Fitting a nanobody to an actinomycete tail assembly chaperone-like protein

A surface made of nonpolar side chains and exposed backbone poses a double problem: a binder has to cover the greasy patches closely while supplying hydrogen bonds to the polar groups it takes away from water. This site, on a tail assembly chaperone E/41/14-like protein from Actinomycetes, was such a surface, and the binder was a 117-residue nanobody.

The target sequence, possibly one domain of the protein: MLTLKITGDNGFDDEVTAKPRHVLLFERVSGIPFSQLEDGISMANLYQLGHLVMKMTHPDVTPMKLSEFEETFDVLPVGGEQEPDPGHAGA

The starting nanobody: EVQLVESGGGLVQPGGSLTLSCAASGFTFSKRIMAWYRQAPGKKRELVAFINTGGFKAYMDSVKGRFTISRDNAKNSVYLQMNSLRAEDTAVYYCAAKLINERAWSWGQGTLVTVSS

Modelled complex:
């Protein structure tokens, strides 16, 4: 699962998790299979996913329009990918 | 003391390739989100790509498919492979780092990339 750090101009500052049901809705709305993003997601798709998750989890603080969300919120992906092997890094 | 040092910028023809490097010191590199920003003259600094601590990558739309960000935690370095360069990619490229809970990025000095025929 992908966790997003979302911060808004309105003072929202929390982590939200894109659960499988959110990813399914993203695929249906965007027309893009999430698996096509294996080499990295575009910023537009990252914000679209973040907006969709925020509308479902925090509707009271989330702009209905994607363009307004993009102008007033920052979205950063945090964790959820496979980490580097710590034993190979020689720590 | 946090230090970020970019290298690899230069003059290149359209369609060419460059690899930018950023060497980091003075902090725990593996716990930072790393990013590349760029700024063309007269324009706002814009996020080009970032990579989180687990290796998840995101790109601005105009560079996705052409640019690849990567990190090497053993060398405290982040890279930007830039292929199929275009004139609009001309900018000063900045390496940036932050902890997830920090509000502000730490910045390098920048490296100039010029794409011109």
């Amino acid at each position: 699962m992908l966790t997003l750090k979302i911060t808004g101009d309105n003072g929202f500052d929390d982590e939200v998790t894109a659960k499988p049901r959110h990813v399914l809705l993203f695929e249906r709305v965007s027309g893009i299979p999430f698996s096509q993003l294996e080499d990295g997601i575009s910023m537009a798709n990252l914000y679209q996913l973040g907006h969709l998750v925020m509308k479902m989890t925090h509707p009271d603080v989330t702009p209905m329009k994607l363009s307004e969300f993009e102008e007033t919120f920052d979205v950063l992906p945090v964790g959820g990918e496979q980490e580097p092997d710590p034993g190979h890094a020689g720590a | 003391e946090v230090q970020l040092v970019e290298s690899g910028g230069g003059l290149v023809q359209p369609g060419g390739s460059l690899t930018l490097s950023c060497a980091a010191s003075g902090f725990t590199f593996s716990k930072r989100i790393m990013a590349w920003y760029r700024q063309a003259p007269g324009k706002k600094r814009e996020l080009v790509a970032f990579i989180n601590t687990g290796g998840f990558k995101a790109y601005m739309d105009s560079v996705k498919g052409r640019f690849t960000i990567s990190r090497d935690n053993a060398k405290n370095s982040v890279y930007l492979q830039m292929n199929s360069l275009r004139a609009e990619d001309t900018a000063v490229y900045y390496c940036a780092a932050k902890l997830i809970n920090e509000r502000a990025w730490s910045w390098g000095q920048g490296t100039l990339v010029t794409v011109s025929s």

All structures and binding outcomes here were predicted by computation, not measured. Residues are numbered sequentially along each chain, without an antibody scheme.

At the start, Lys57 and Tyr59 in the binder's second binding loop, CDR2, paired backbone to backbone with the target stretch from Ile41 to Met43. Binder Phe50, Asn52 and Phe56 surrounded target Pro77, while Ile33 in CDR1 and Ile100 in CDR3 rested on target Val78.

The first trial changed binder Gly55 to Asn, and the result was essentially no change in predicted binding. Glycine had grazed target Gln82, whereas asparagine found no lasting partner for its amide. The mutation was not kept.

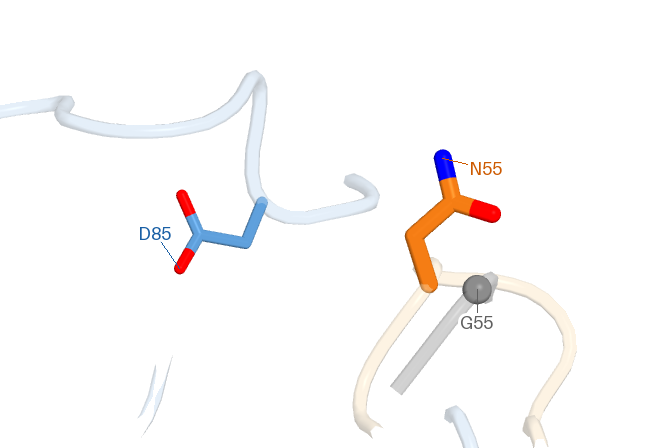
Gly55 to Asn near target Asp85, with the old residue gray, the new one orange and the target blue. Here and below, any dashes link polar atoms that lie close in one sampled model; the text follows the consensus of the predictions, so the two can differ.

Next came binder Gly54 to Ala, which made no clear difference to modelled complex formation. A glancing contact shifted from target Glu81 and Gln82 to Gly80 and Glu81. Binder Trp105 reached target Leu76, but binder Asn52 lost its hydrogen bond to the target's Pro77 backbone, so gain and loss may have cancelled. Glycine stayed.

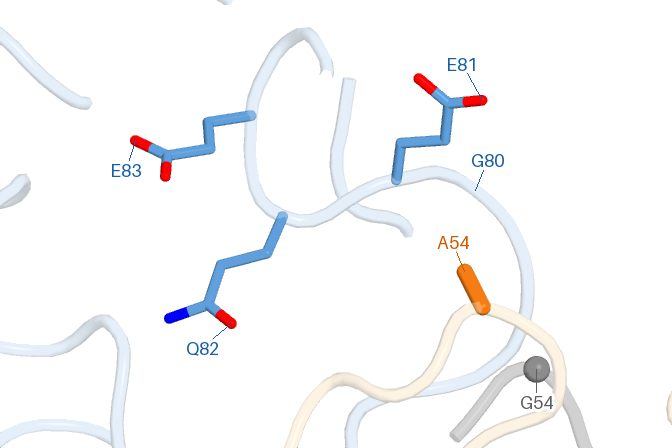
Gly54 to Ala beside target Gly80, Glu81, Gln82 and Glu83.

The third trial evaluated Phe56 to Arg, Lys57 to Trp, Tyr59 to Ile and Ile100 to Trp together. This binder was predicted to bind more weakly than the starting design and was dropped. The old residues had supplied nonpolar packing and backbone pairing, but the variant could not be placed reliably, and no single mutation could be blamed.

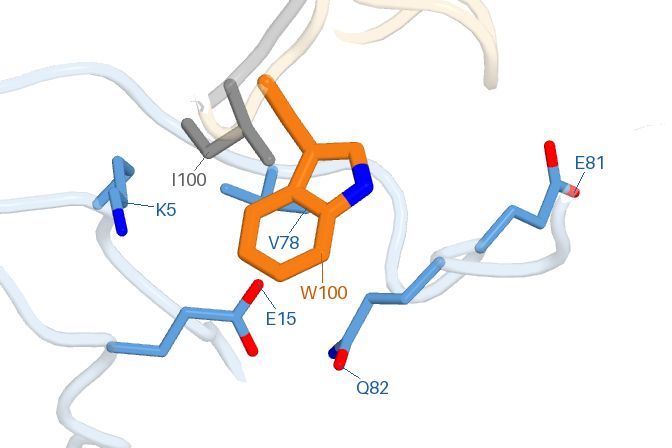
Ile100 to Trp with target Lys5, Glu15, Val78, Glu81 and Gln82.

When the binder took on Ile33 to Phe, predicted binding stayed about the same. The ring lay against target Leu76 instead of Val78, apparently trading one nonpolar contact for another. The starting design remained in place.

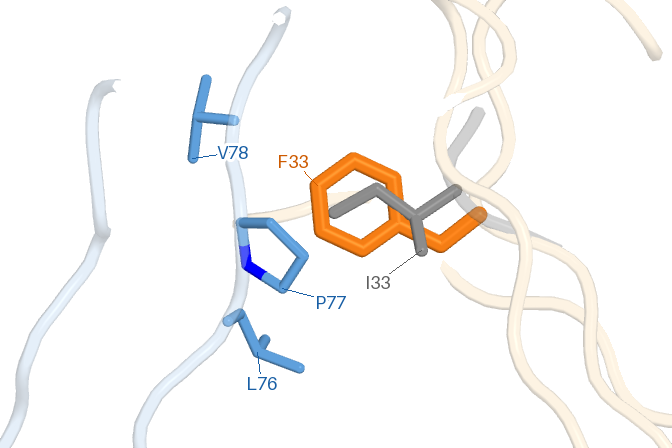
Ile33 to Phe with target Leu76, Pro77 and Val78.

For binder Ile33 to Leu, the computed consequence was a large gain in binding. Leucine kept the contact with target Val78, and binder Asn52 now met that valine too. Leucine matches isoleucine in size but branches farther from the backbone, which may have let the neighboring groups settle more closely. This became the best design so far.

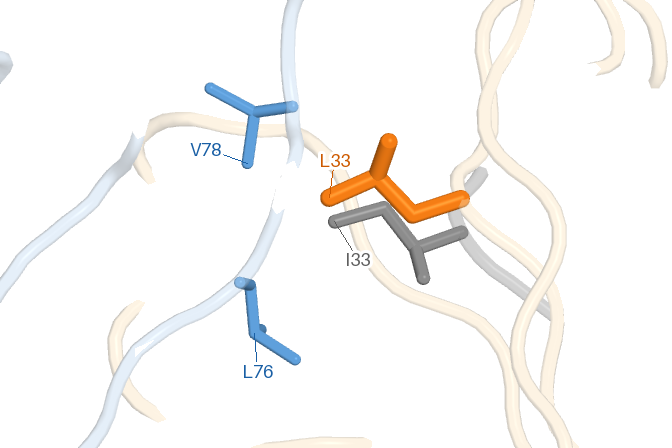
Ile33 to Leu with target Leu76 and Val78.

The sixth trial evaluated Lys31 to Glu, Gly55 to Ser, Ile100 to Pro and Ala104 to Asp. This binder was expected to bind more weakly than the best design so far and was set aside. Proline still touched target Val78, and the other new residues had no lasting target partners, so the contacts did not explain the loss.

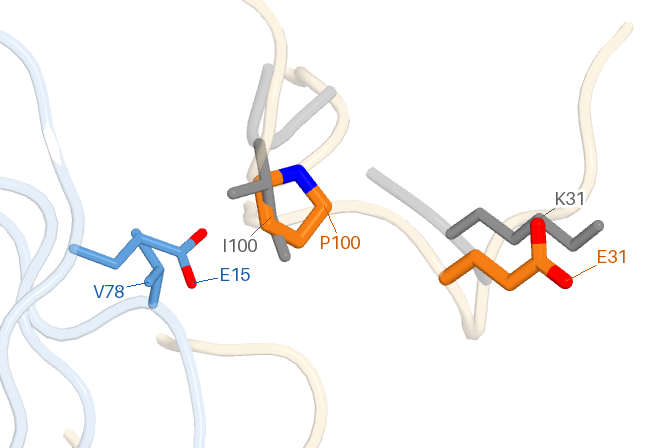
Ile100 to Pro and Lys31 to Glu with target Glu15 and Val78.

Giving the binder Phe50 to Ala, Thr53 to Ser, Gly55 to Asn and Arg103 to Asn improved predicted binding. Alanine gave up the ring's contacts with target Leu76 and Pro77, and the arginine's salt bridge to target Asp13 dwindled to a light touch. Ser53 brushed target Gly80 instead of Val78, and Asn55 had no steady partner.

Meanwhile, binder Leu33 reached target Pro77 and binder Lys98 and Trp105 covered target Leu76, as binder Asn52 and Ile100 left target Val78. Removing the bulky ring may have allowed this repacking, although the trial could not apportion credit. All four mutations were carried forward.

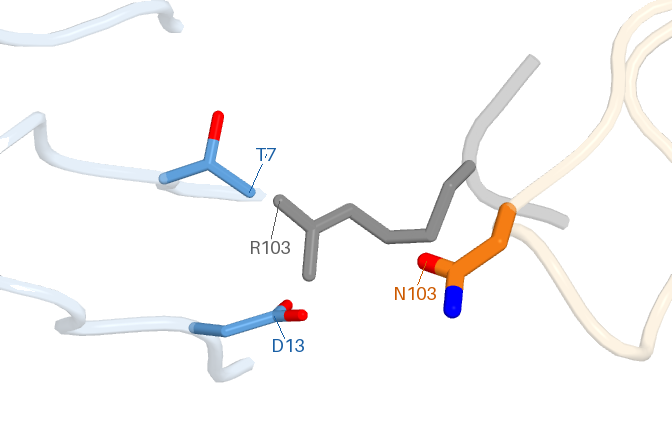
Arg103 to Asn with target Thr7 and Asp13.

Binder Phe56 to Tyr brought a large loss in modelled binding and was rejected. Phenylalanine had nestled among target Leu2, Phe34, Ile41 and Pro77. The variant had no dependable placement, but an added hydroxyl would plausibly be hard to accommodate in so nonpolar a pocket.

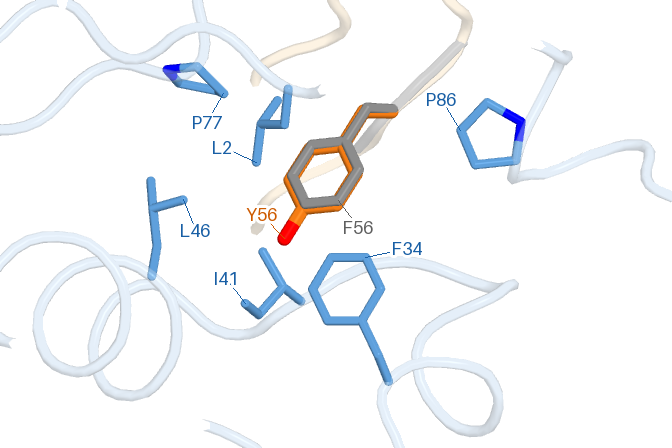
Phe56 to Tyr, laid onto the earlier design's pose, with target Leu2, Phe34, Ile41 and Pro77.

The ninth trial evaluated Leu99 to Asp in CDR3. This binder was predicted to bind more strongly than the best design so far and replaced it. Neither residue made steady contact with the target, so contacts did not explain the gain. An effect on the loop's shape was one possibility.

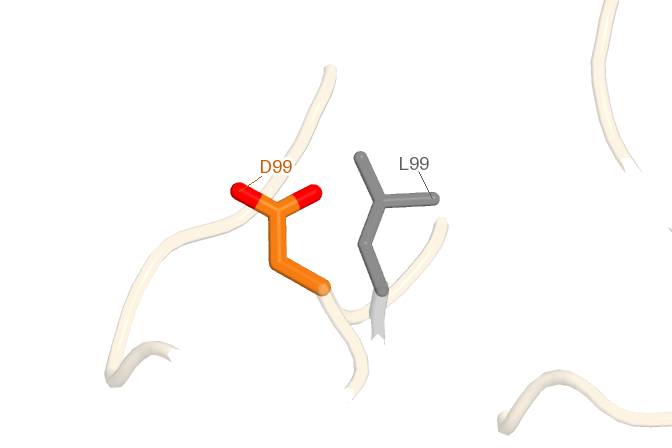
Leu99 to Asp, with no target residue close enough to be drawn.

When the binder took on Phe56 to Trp, predicted binding fell sharply. The larger ring kept target Leu2 and Phe34 and reached Gln82, but lost Ile41 and Pro77, which suggested that it could not sit where phenylalanine had. A new contact between binder Asn52 and target Pro77 did not compensate, and phenylalanine stayed.

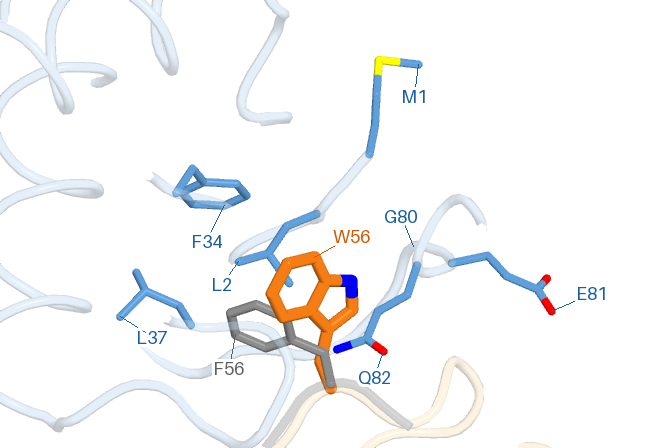
Phe56 to Trp with target Leu2, Phe34 and Gln82.

The combination of binder Leu33 to Val, Asn52 to Tyr, Tyr59 to Phe and Asn103 to Tyr gave a large computed loss and was discarded. It shortened the leucine that spanned target Leu76 to Val78 and replaced the asparagines that hydrogen-bonded to target Pro77 and Asp13. With no trustworthy model of the complex, the separate effects remained unknown.

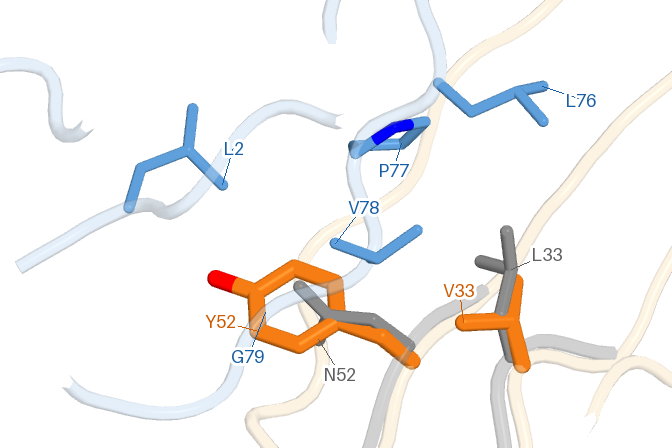
Asn52 to Tyr and Leu33 to Val, laid onto the earlier design's pose, with target Leu76, Pro77, Val78 and Gly79.

The twelfth trial evaluated Asn52 to Phe alone. This binder was expected to bind far more weakly than the best design so far and was not kept. Asparagine had hydrogen-bonded to the backbone of target Pro77 and leaned on Gly79. The variant could not be positioned with confidence, perhaps because phenylalanine is bulkier and its ring cannot make that bond.

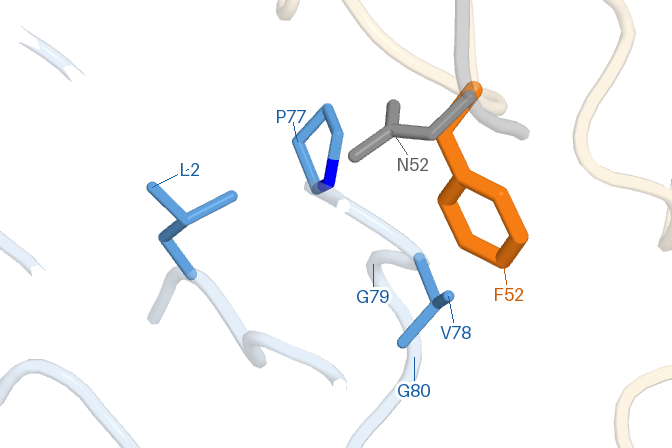
Asn52 to Phe, laid onto the earlier design's pose, with target Pro77, Val78 and Gly79.

Changing binder Tyr59 to His weakened predicted binding. The backbone hydrogen bonds to target Ile41 and Met43 survived, but the contact with target Gly40 disappeared. The larger tyrosine ring therefore seemed to add something beyond backbone pairing, and it was retained.

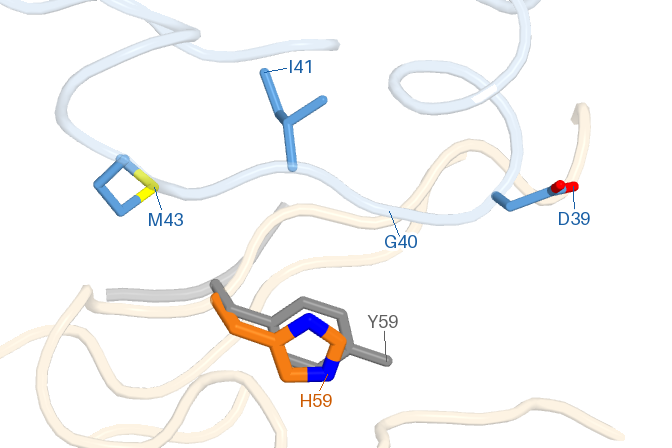
Tyr59 to His with target Asp39, Gly40, Ile41 and Met43.

Binder Phe56 to Tyr was tried again, now with Asp99 present, and the modelled consequence was a large loss. Tyrosine touched target Leu2 and Gly80 but had left Phe34, Ile41 and Pro77, consistent with a ring displaced from the pocket by its hydroxyl. The mutation was dropped.

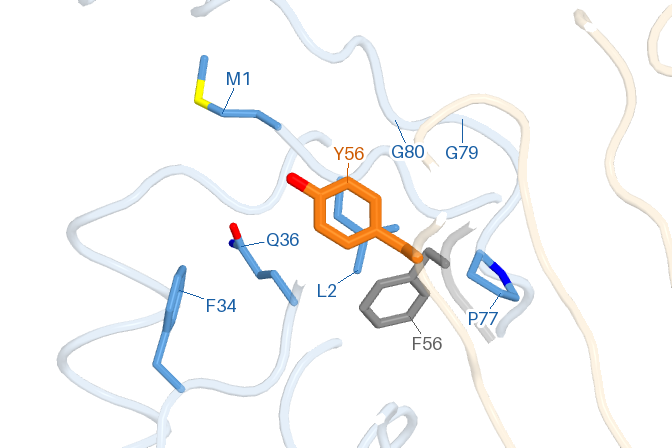
Phe56 to Tyr with target Leu2, Phe34, Pro77 and Gly80.

The fifteenth trial evaluated Asn52 to Tyr, Lys57 to Leu, Tyr59 to Ile and Trp105 to Ile. This binder was predicted to bind far more weakly than the best design so far and was rejected. It lacked the amide that had bonded to target Pro77 and the rings that had covered target Gly40 and Leu76. No reliable complex emerged to show which change mattered.

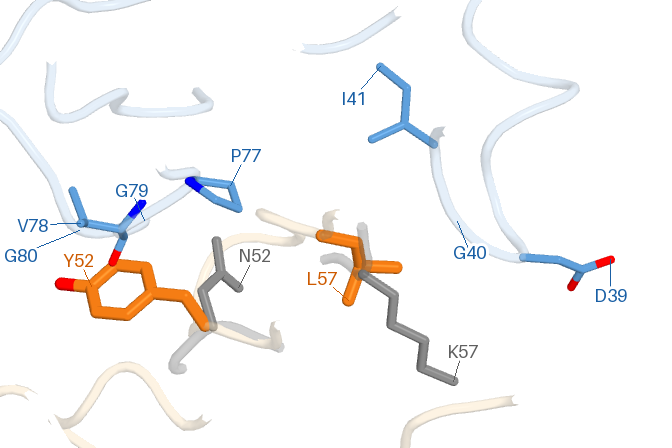
Asn52 to Tyr and Lys57 to Leu, laid onto the earlier design's pose, with target Gly40, Ile41, Pro77 and Gly79.

Returning binder Ser53 to Thr reduced predicted binding, so serine stayed. Serine had skimmed target Gly80, while threonine skimmed Gly79 as well, and binder Ile100 regained target Val78. These added contacts did not explain the loss, but the reversal isolated one mutation from the seventh trial and suggested that serine contributed in this setting.

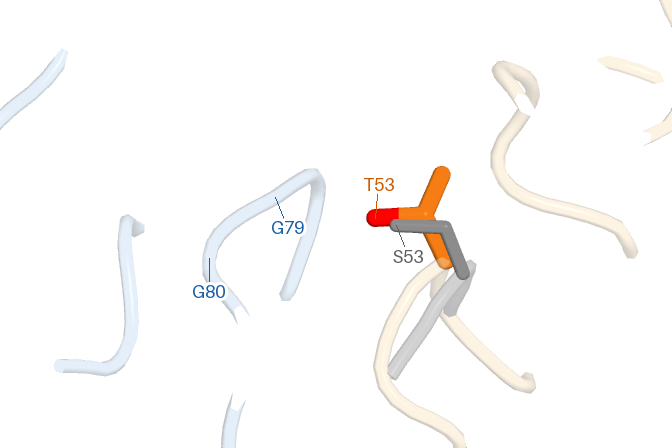
Ser53 to Thr with target Gly79 and Gly80.

For binder Phe56 to Met, the computed consequence was a large loss, and the mutation was not adopted. Methionine held on to target Leu2 and Ile41 but not Phe34 or Pro77. Being nonpolar was apparently insufficient, as the flexible chain did not reproduce the fit of the flat ring.

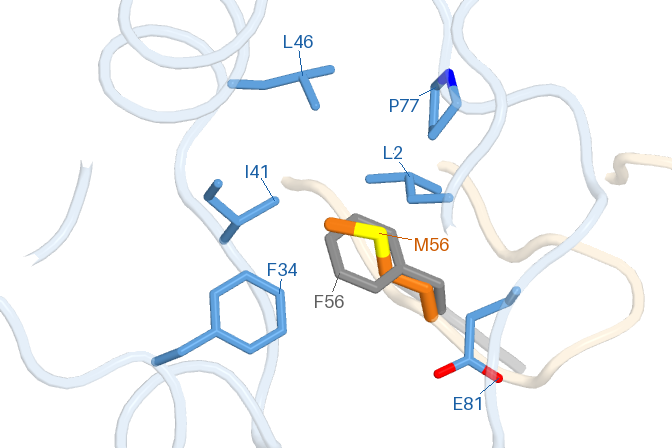
Phe56 to Met with target Leu2, Phe34, Ile41 and Pro77.

The best design overall came from the ninth trial and carried Ile33 to Leu, Phe50 to Ala, Thr53 to Ser, Gly55 to Asn, Leu99 to Asp and Arg103 to Asn. It was predicted to bind far better than the start, with a confidently modelled interface.

Its sequence: EVQLVESGGGLVQPGGSLTLSCAASGFTFSKRLMAWYRQAPGKKRELVAAINSGNFKAYMDSVKGRFTISRDNAKNSVYLQMNSLRAEDTAVYYCAAKDINENAWSWGQGTLVTVSS

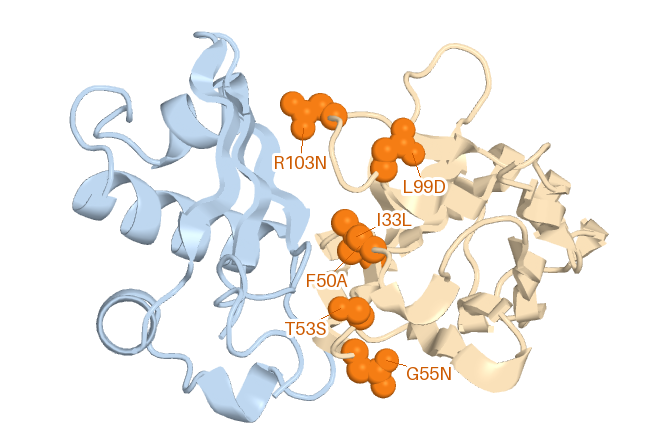
The whole final complex, with the target pale blue, the binder pale orange and the side chains that differ from the start as orange spheres.

The predictions favored a binder that fitted closely around target Leu76, Pro77 and Val78. Leucine suited binder position 33 better than isoleucine or phenylalanine, and binder Lys98 and Trp105 helped cover target Leu76. At binder position 56 they favored phenylalanine, the only residue tried that was seen to reach target Leu2, Phe34, Ile41 and Pro77 together. At position 52 they favored a small amide able to bond to the target backbone.

Along target Gly40 to Ala44, the favored design kept backbone pairing through binder Lys57 and Tyr59, with tyrosine preferred to histidine and with support from framework Leu47, Asp61 and Lys64. Binder Asn103 hydrogen-bonded to target Asp13, though its benefit was never isolated, while binder Ser53 and Asp99 were preferred for reasons the contacts did not reveal. The predictions argued most clearly against an aromatic ring at binder position 52 and against a larger, more polar or more flexible replacement for Phe56.